The starting design was a 118-residue nanobody modelled against small ribosomal subunit protein bS16, with its CDR2 and CDR3 lying across a surface of strands, loops and a helix.

Target sequence: MAVKIRLKRMGAKKSPFYRIVVADSRSPRDGRFIETVGTYNPVAKPAEVKIDEELALKWLQTGAKPSDTVRNLFSSQGIMEKFHNAKQGK

Starting nanobody: QVQLQESGGGLVQAGGSLRLSCAASGYSIEDWLNGWYRQAPGKEREFVAAIMPGDLLLYADSVKGRFTISRDNAKNTVYLQMNSLKPEDTAVYYCAAIDIDDEDKKYWGQGTQVTVSS

In silico complex, binder last:
């Protein structure tokens, strides 16, 4: 069973809001997801990204695959560096 | 239909600069992820930079501090300013457009060659 981490749109048409969600890779985009690890609010000024770092690291360590966008968001927050360091015994 | 056309590639000496442009049509660039990927010979295509709704900017670690992504919404055009270029930046650079709610579909331009000589 493959688990992925992706963005899911939640907000209204003119007021978009995204959740960073963990989902089974076989699940439909609008279907069931396992849990939320963060949010992205593009209409905030400045745009706001909030990630539960500990929860994101937990899922990465179990083999969850972030989408390209989520991986880059995690990288901007230092999460991917911490994940790679942990895998190499740091 | 989504169409992307890159321009601005070329040959430049190490330490030099180039500015890439991506003219987009078929969607509004302020509502999607617009970005740049690159592919060197014999390597897989890799992420370089993106601008997301709300002007959230993302960069690969290898280009942070050297590359700047920007956009002009009136011209529906995305730019990549590349400074302090290194031979390892040599690649075909692709403009990309992604509906971030449907990342399985990425739209690509034809690519523009950037060559950095030592």
């Amino acid at each position: 069973m493959a688990v992925k981490i992706r963005l899911k749109r939640m907000g209204a048409k003119k007021s978009p809001f995204y959740r960073i969600v963990v989902a089974d890779s076989r699940s439909p985009r609008d279907g069931r997801f396992i849990e939320t690890v963060g949010t992205y609010n593009p209409v905030a000024k400045p745009a706001e990204v909030k990630i539960d770092e500990e929860l994101a690291l937990k899922w990465l360590q179990t083999g969850a695959k972030p989408s390209d966008t989520v991986r880059n968001l995690f990288s901007s927050q230092g999460i991917m560096e911490k994940f790679h360091n942990a895998k190499q015994g740091k | 239909q989504v169409q992307l056309q890159e321009s601005g590639g070329g040959l430049v000496q190490a330490g030099g600069s180039l500015r890439l442009s991506c003219a987009a049509s078929g969607y509004s660039i302020e509502d999607w992820l617009n970005g740049w990927y690159r592919q060197a010979p014999g390597k897989e295509r890799e992420f370089v930079a993106a601008i997301m709704p709300g002007d959230l900017l993302l960069y690969a670690d290898s280009v942070k501090g050297r590359f700047t992504i920007s956009r002009d919404n009136a011209k529906n055009t995305v730019y990549l300013q590349m400074n302090s270029l290194k031979p390892e930046d040599t690649a075909v650079y692709y403009c990309a457009a992604i509906d971030i709610d449907d990342e399985d579909k990425k739209y690509w331009g034809q690519g523009t060659q950037v060559t950095v000589s030592s």

All structures and outcomes here were computed, with each verdict resting on a predicted interface's score rather than an experiment. Numbering runs sequentially along each chain and follows no antibody scheme.

In CDR2, M52, L56 and L58 covered the target's Y40, V49, T69, N72 and L73, while the backbone of P53 hydrogen-bonded to target Y40. In CDR3, I100 rested against target L7 and Y18, surrounded by charged neighbours that reached target R9, R29, S67, D68 and T69. CDR1 residue L33 and framework residues Y37 and F47 met the target's helix. Each trial made substitutions in the best nanobody so far, called the reference.

Trial 1, G54->T/I100->V/E103->M, was far inferior by the score. No reliable pose emerged, so the new contacts were unknown. Methionine could not reproduce E103's hydrogen bonds to target S67 and T69, and valine offered less surface to target L7 and Y18, but any of the three substitutions could have been responsible.

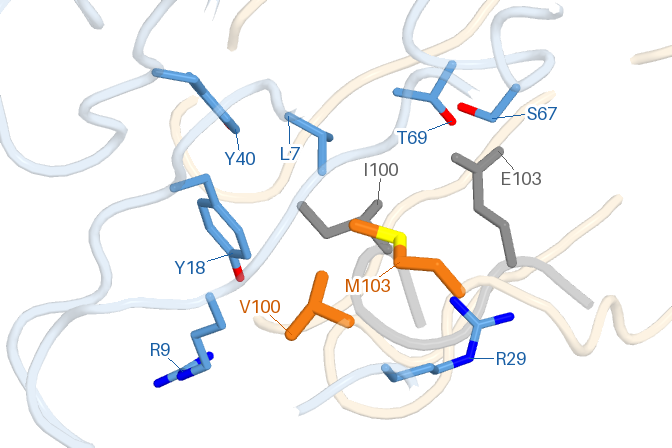
E103->M and I100->V laid onto the reference pose near target L7, Y18, S67 and T69, with old side chains gray, new ones orange and target residues blue. These views use one predicted model apiece and draw its polar contacts as dashes; a bond that most other predictions lack is treated as absent in the text.

Trial 2, E30->S/D104->S/K106->D, was expected to be a much weaker binder and could not be placed with confidence. E30 had no steady partner, but D104 and K106 had formed salt bridges with target R29 and D68, respectively. Putting an acid beside target D68 plausibly turned attraction into repulsion.

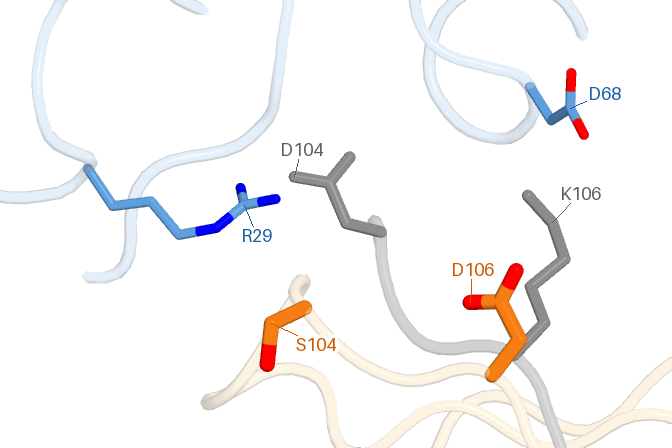
K106->D and D104->S laid onto the reference pose beside target R29 and D68.

In trial 3, M52->I/G54->W proved far inferior by the score, again without a dependable pose. M52 had leaned on target Y40 and T69, while G54 only grazed target P42 and A47. Tryptophan may have been hard to accommodate in place of glycine, although this pair could not establish that.

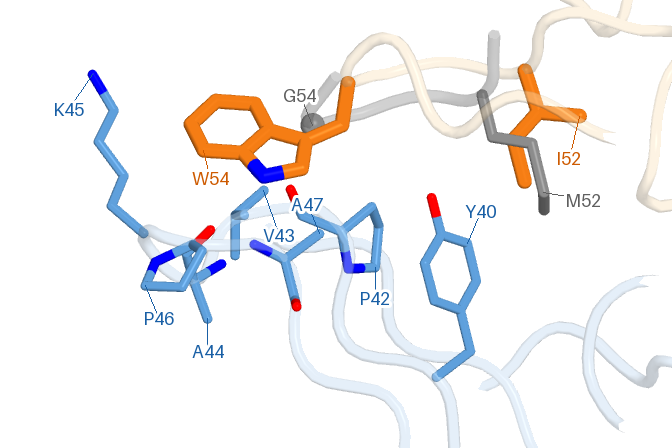
G54->W and M52->I near target Y40, P42 and A47.

Trial 4, D101->T/D102->E, was about level with the reference by the score and was not kept. Threonine gave up a hydrogen bond to the backbone of target R9 but lay against R9 and Y18. Glutamate lost D102's salt bridge with target R29. Neither polar link seemed essential.

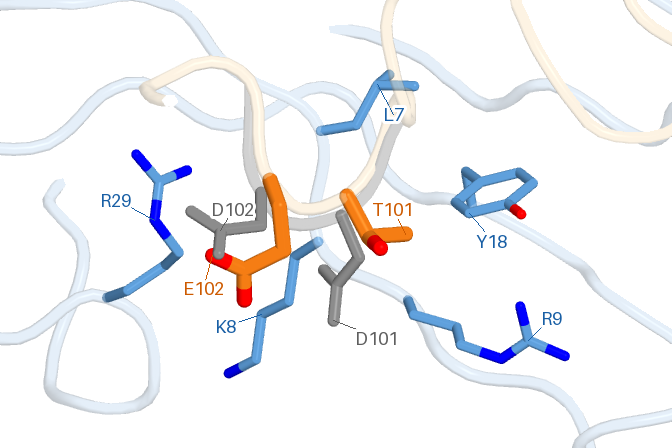
D101->T and D102->E beside target R9, Y18 and R29.

Trial 5, P53->L/I100->F/D102->Y, was expected to be a weaker binder. L53 added contact with target P42, and F100 reached target Y40 and T69 as well as L7 and Y18. However, Y102 lost hold of target R29, and M52 left target Y40. The phenyl ring may have displaced its neighbour, though its effect was not isolated.

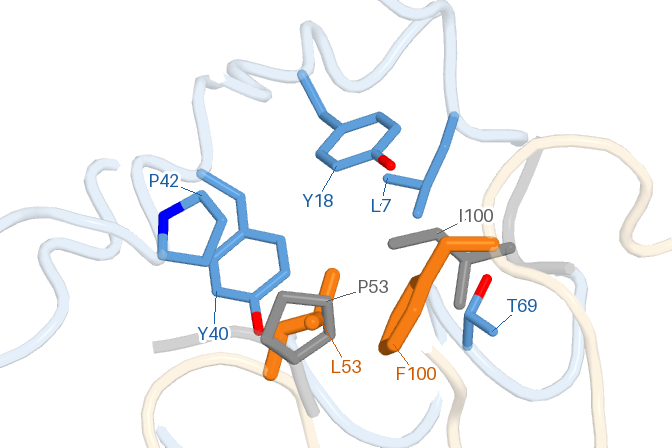
I100->F and P53->L among target L7, Y18, Y40, P42 and T69.

P53->F alone, in trial 6, was inferior by the score. The backbone hydrogen bond to target Y40 survived, and the ring met target P16, Y18 and P42, while M52 shifted from target T69 to L7. The extra contact perhaps failed to repay that shift or the loss of proline's rigidity.

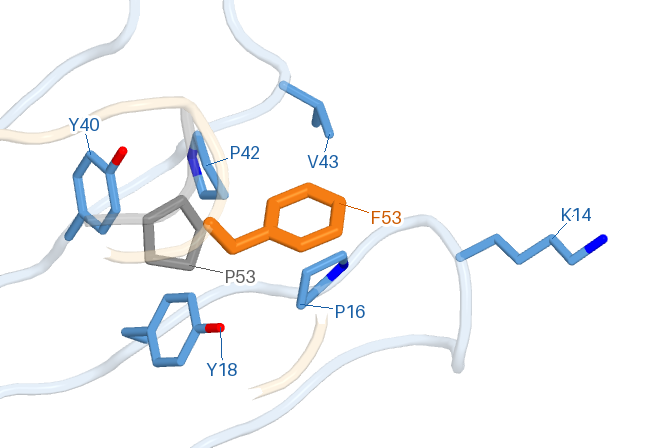
P53->F beside target P16, Y18, Y40 and P42.

Trial 7, P53->S/L56->I/I100->W, was expected to be a far weaker binder. Its pose was too uncertain to interpret. Serine might have loosened CDR2, isoleucine might have fitted target Y40 and V49 poorly, or tryptophan might have crowded target L7 and Y18.

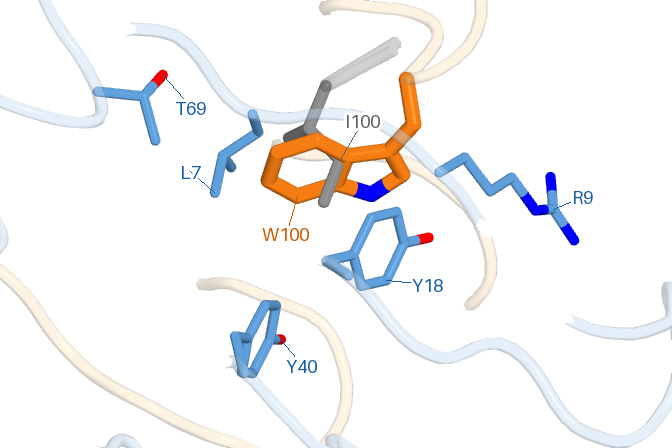
I100->W near target L7, Y18 and Y40.

Trial 8, D101->F, was inferior by the score. Phenylalanine still touched target R9 but could not hydrogen-bond to its backbone. Threonine had lost that bond without evident cost in trial 4, so a large nonpolar ring at this polar spot was the likelier problem.

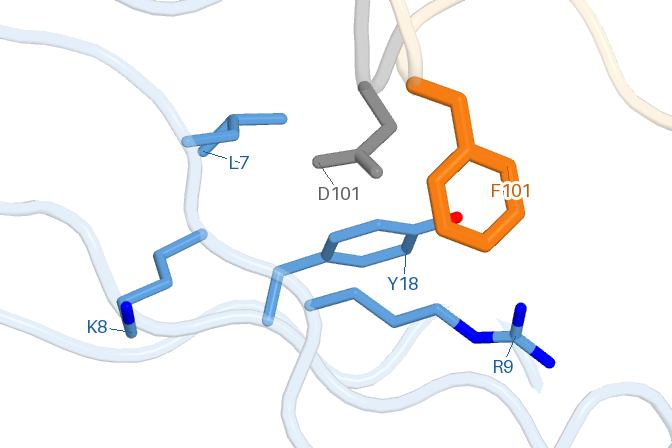
D101->F beside target R9 and Y18.

With D104->E, trial 9 was expected to bind about as well as the reference, which stayed in place. The longer acid lost the salt bridge to target R29 and found no steady replacement, suggesting that the bridge contributed little. Surface charges are often nearly as well satisfied by water.

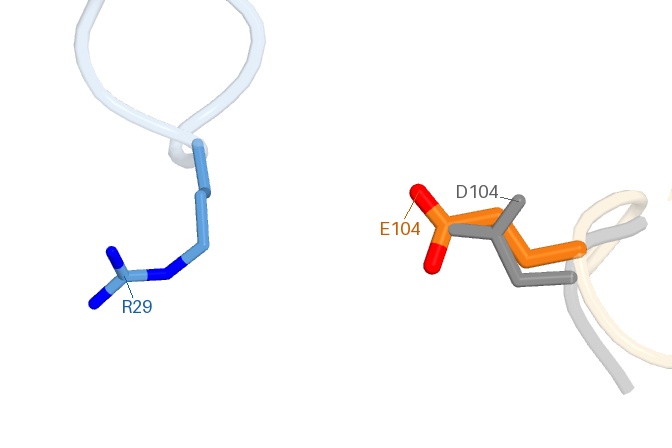
D104->E near target R29.

Trial 10, P53->S/I100->E/E103->Y, was far inferior by the score and yielded no trustworthy pose. It removed proline's constraint, brought a charge to the hydrophobic patch at target L7 and Y18, and put a bulky ring by target S67 and T69. Burying an unpaired charge is costly, which made E100 one reasonable suspect.

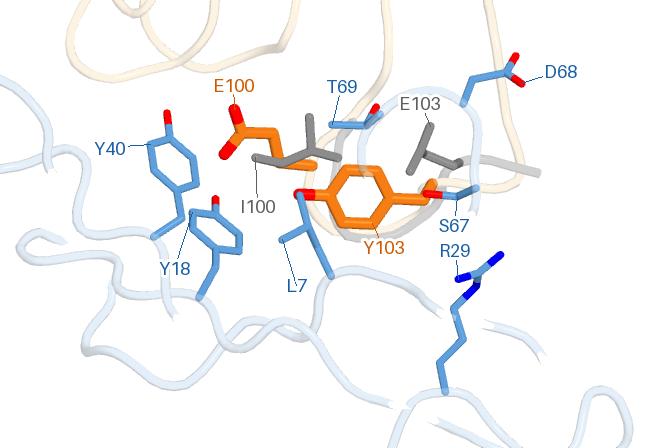
E103->Y and I100->E laid onto the reference pose near target L7, Y18, S67 and T69.

In trial 11, P53->L/L56->Y left the score essentially unchanged and was not adopted. L53 kept the backbone bond to target Y40 and touched target P16 and P42. Y56 stayed on target V49 but traded Y40 for A47 and L73. Both substitutions may have been neutral, or their effects may have cancelled.

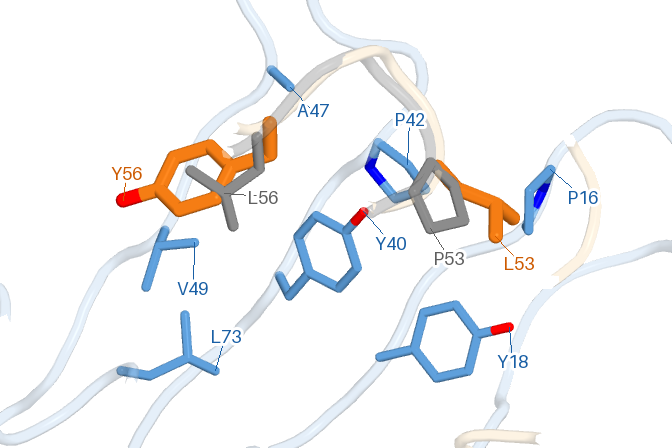
L56->Y and P53->L among target P16, P42, A47, V49 and L73.

Trial 12, E103->N, was comparable to the reference by the score and was also set aside. The shorter asparagine lost the hydrogen bonds to target S67 and T69, but the binder's D104 took up bonds to S67 and the T69 backbone. This site apparently could accept its polar partner from either position.

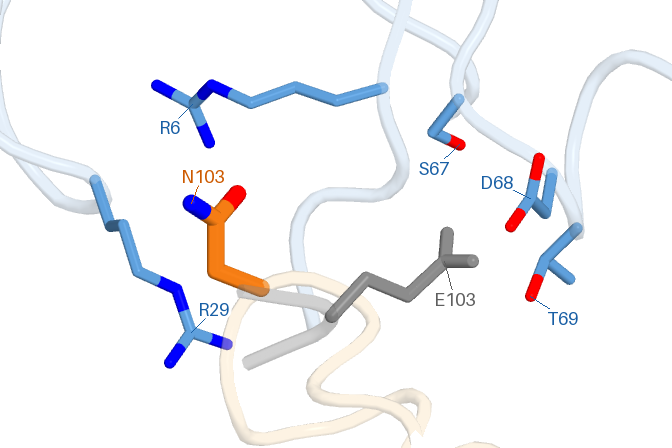
E103->N near target R29, S67 and T69.

Trial 13, L33->Y/L56->Y, was expected to be a stronger binder and became the reference. L33 had touched only target T69, whereas Y33 also covered D68. Y56 left target Y40, kept V49, and extended to L73 and S76, hydrogen-bonding to target S76 and Q77. The longer rings seemed to suit the partly polar helix surface. L56->Y had brought no net gain with a different partner in trial 11, but neither tyrosine was tested alone.

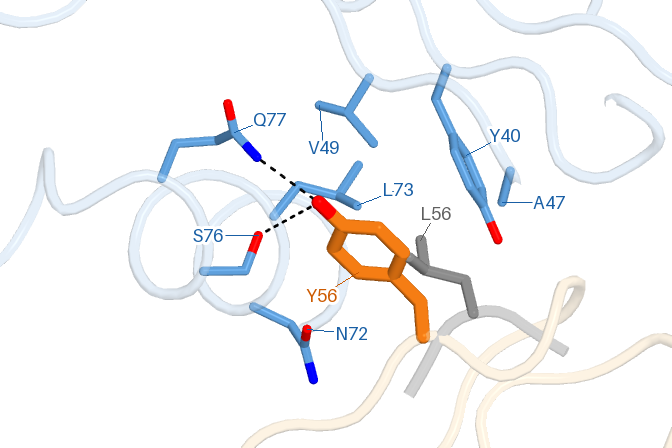
L56->Y beside target V49, L73, S76 and Q77.

Trial 14 added I100->L, which was superior by the score and was carried forward. In the reference, I100 touched target Y18 and T69; leucine held both and also reached L7. Moving the branch one carbon outward probably improved the fit without adding bulk. Elsewhere, Y33 gained a hydrogen bond to target N72, while Y37 lost its bond to target D68.

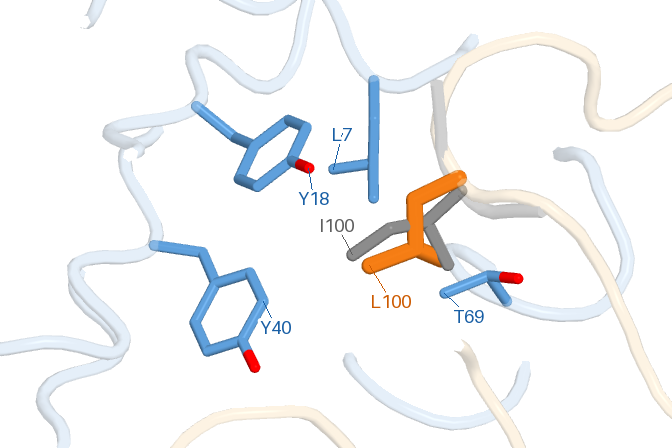
I100->L among target L7, Y18, Y40 and T69.

Trial 15, Y33->N/P53->V/K106->Y, was expected to be a much weaker binder. N33 lost the hydrogen bond to target N72 and scarcely reached T69, which also slipped away from the binder's M52 and L100. Y106 replaced the salt bridge to target D68 with a hydrogen bond, while V53 preserved the backbone bond to target Y40. A looser hold on the helix was a plausible combined cause.

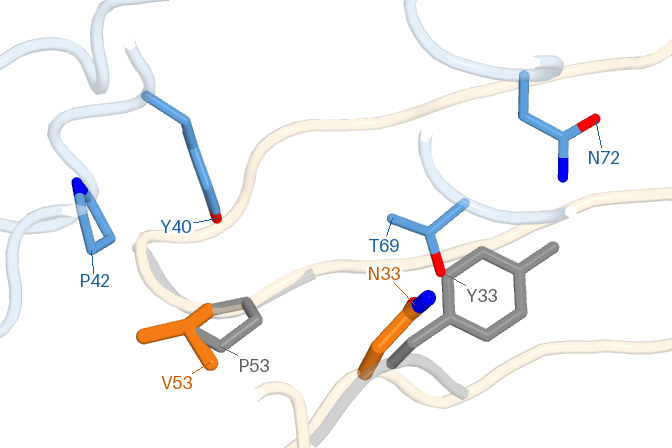
P53->V and Y33->N near target Y40, P42, T69 and N72.

G54->I, in trial 16, was far inferior by the score. Glycine had only brushed target P42 and A47, and isoleucine only brushed Y40 and P42, so the contacts did not explain the drop. Glycine permits backbone angles that other residues resist, and CDR2 may have needed that freedom. This would also fit the threonine and tryptophan variants in trials 1 and 3.

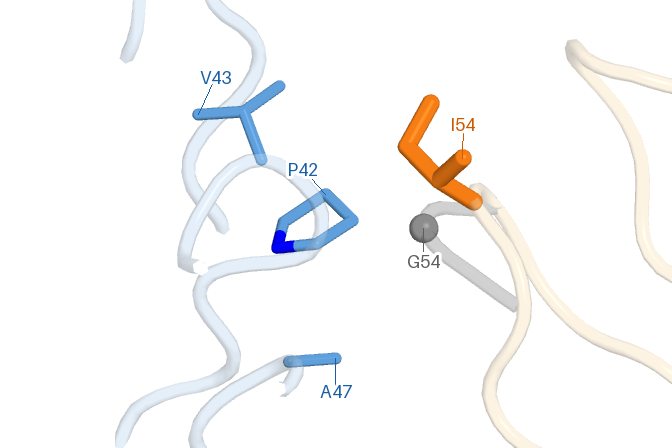
G54->I beside target P42, V43 and A47.

Trial 17, M52->I/Y56->F/L58->F, was expected to be a stronger binder and became the reference. I52 kept methionine's contacts with target Y40, T69 and L73. F56 stayed on target A47 and V49 while exchanging L73 for Y40, and F58 added target S76 to N72 and L73. The binder's Y33, Y37 and I98 also gained contact with target D68. Less flexible hydrophobic side chains may have seated CDR2 better, though none could be credited individually. The presence of M52->I here cast further suspicion on G54->W in trial 3.

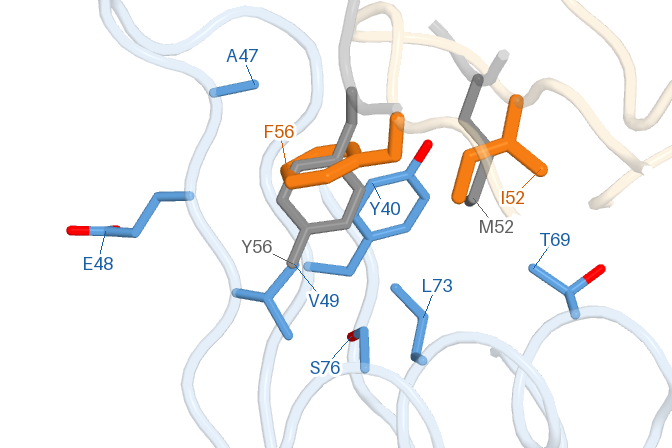
Y56->F and M52->I among target Y40, A47, V49, T69 and L73.

That design, carrying L33->Y/M52->I/L56->F/L58->F/I100->L, was the best overall. It had a confidently predicted interface and was expected to be a far stronger binder than the start.

Final nanobody: QVQLQESGGGLVQAGGSLRLSCAASGYSIEDWYNGWYRQAPGKEREFVAAIIPGDFLFYADSVKGRFTISRDNAKNTVYLQMNSLKPEDTAVYYCAAIDLDDEDKKYWGQGTQVTVSS

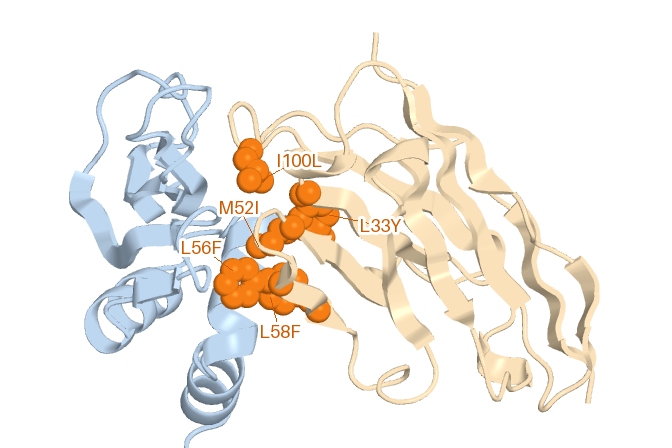
The final complex, with the target pale blue, the nanobody pale orange and side chains that differ from the start as orange spheres.

Taken together, the predictions favored a closely fitted hydrophobic centre. On the binder, that meant I52, F56 and F58 over target Y40, V49 and L73, and a medium-sized aliphatic residue, best of those tried leucine, at position 100 against target L7 and Y18. The target's helix was best served by mixed chemistry: Y33 covering T69 and bonding to N72, Y37 and a positive K106 facing D68, and a hydrogen-bond acceptor such as E103 for S67 and T69. Modest polar substitutions at binder positions 101 to 104 were tolerated but brought no gain.

The predictions also favored keeping glycine at binder position 54 and avoiding phenylalanine at 53 or 101. Evidence from combined substitutions argued, less directly, against a charge or large ring at 100, a small residue at 33 and loss of the positive charge at 106. Added bulk was favored mainly along the target's helix, and extra contacts elsewhere did not by themselves make a better design.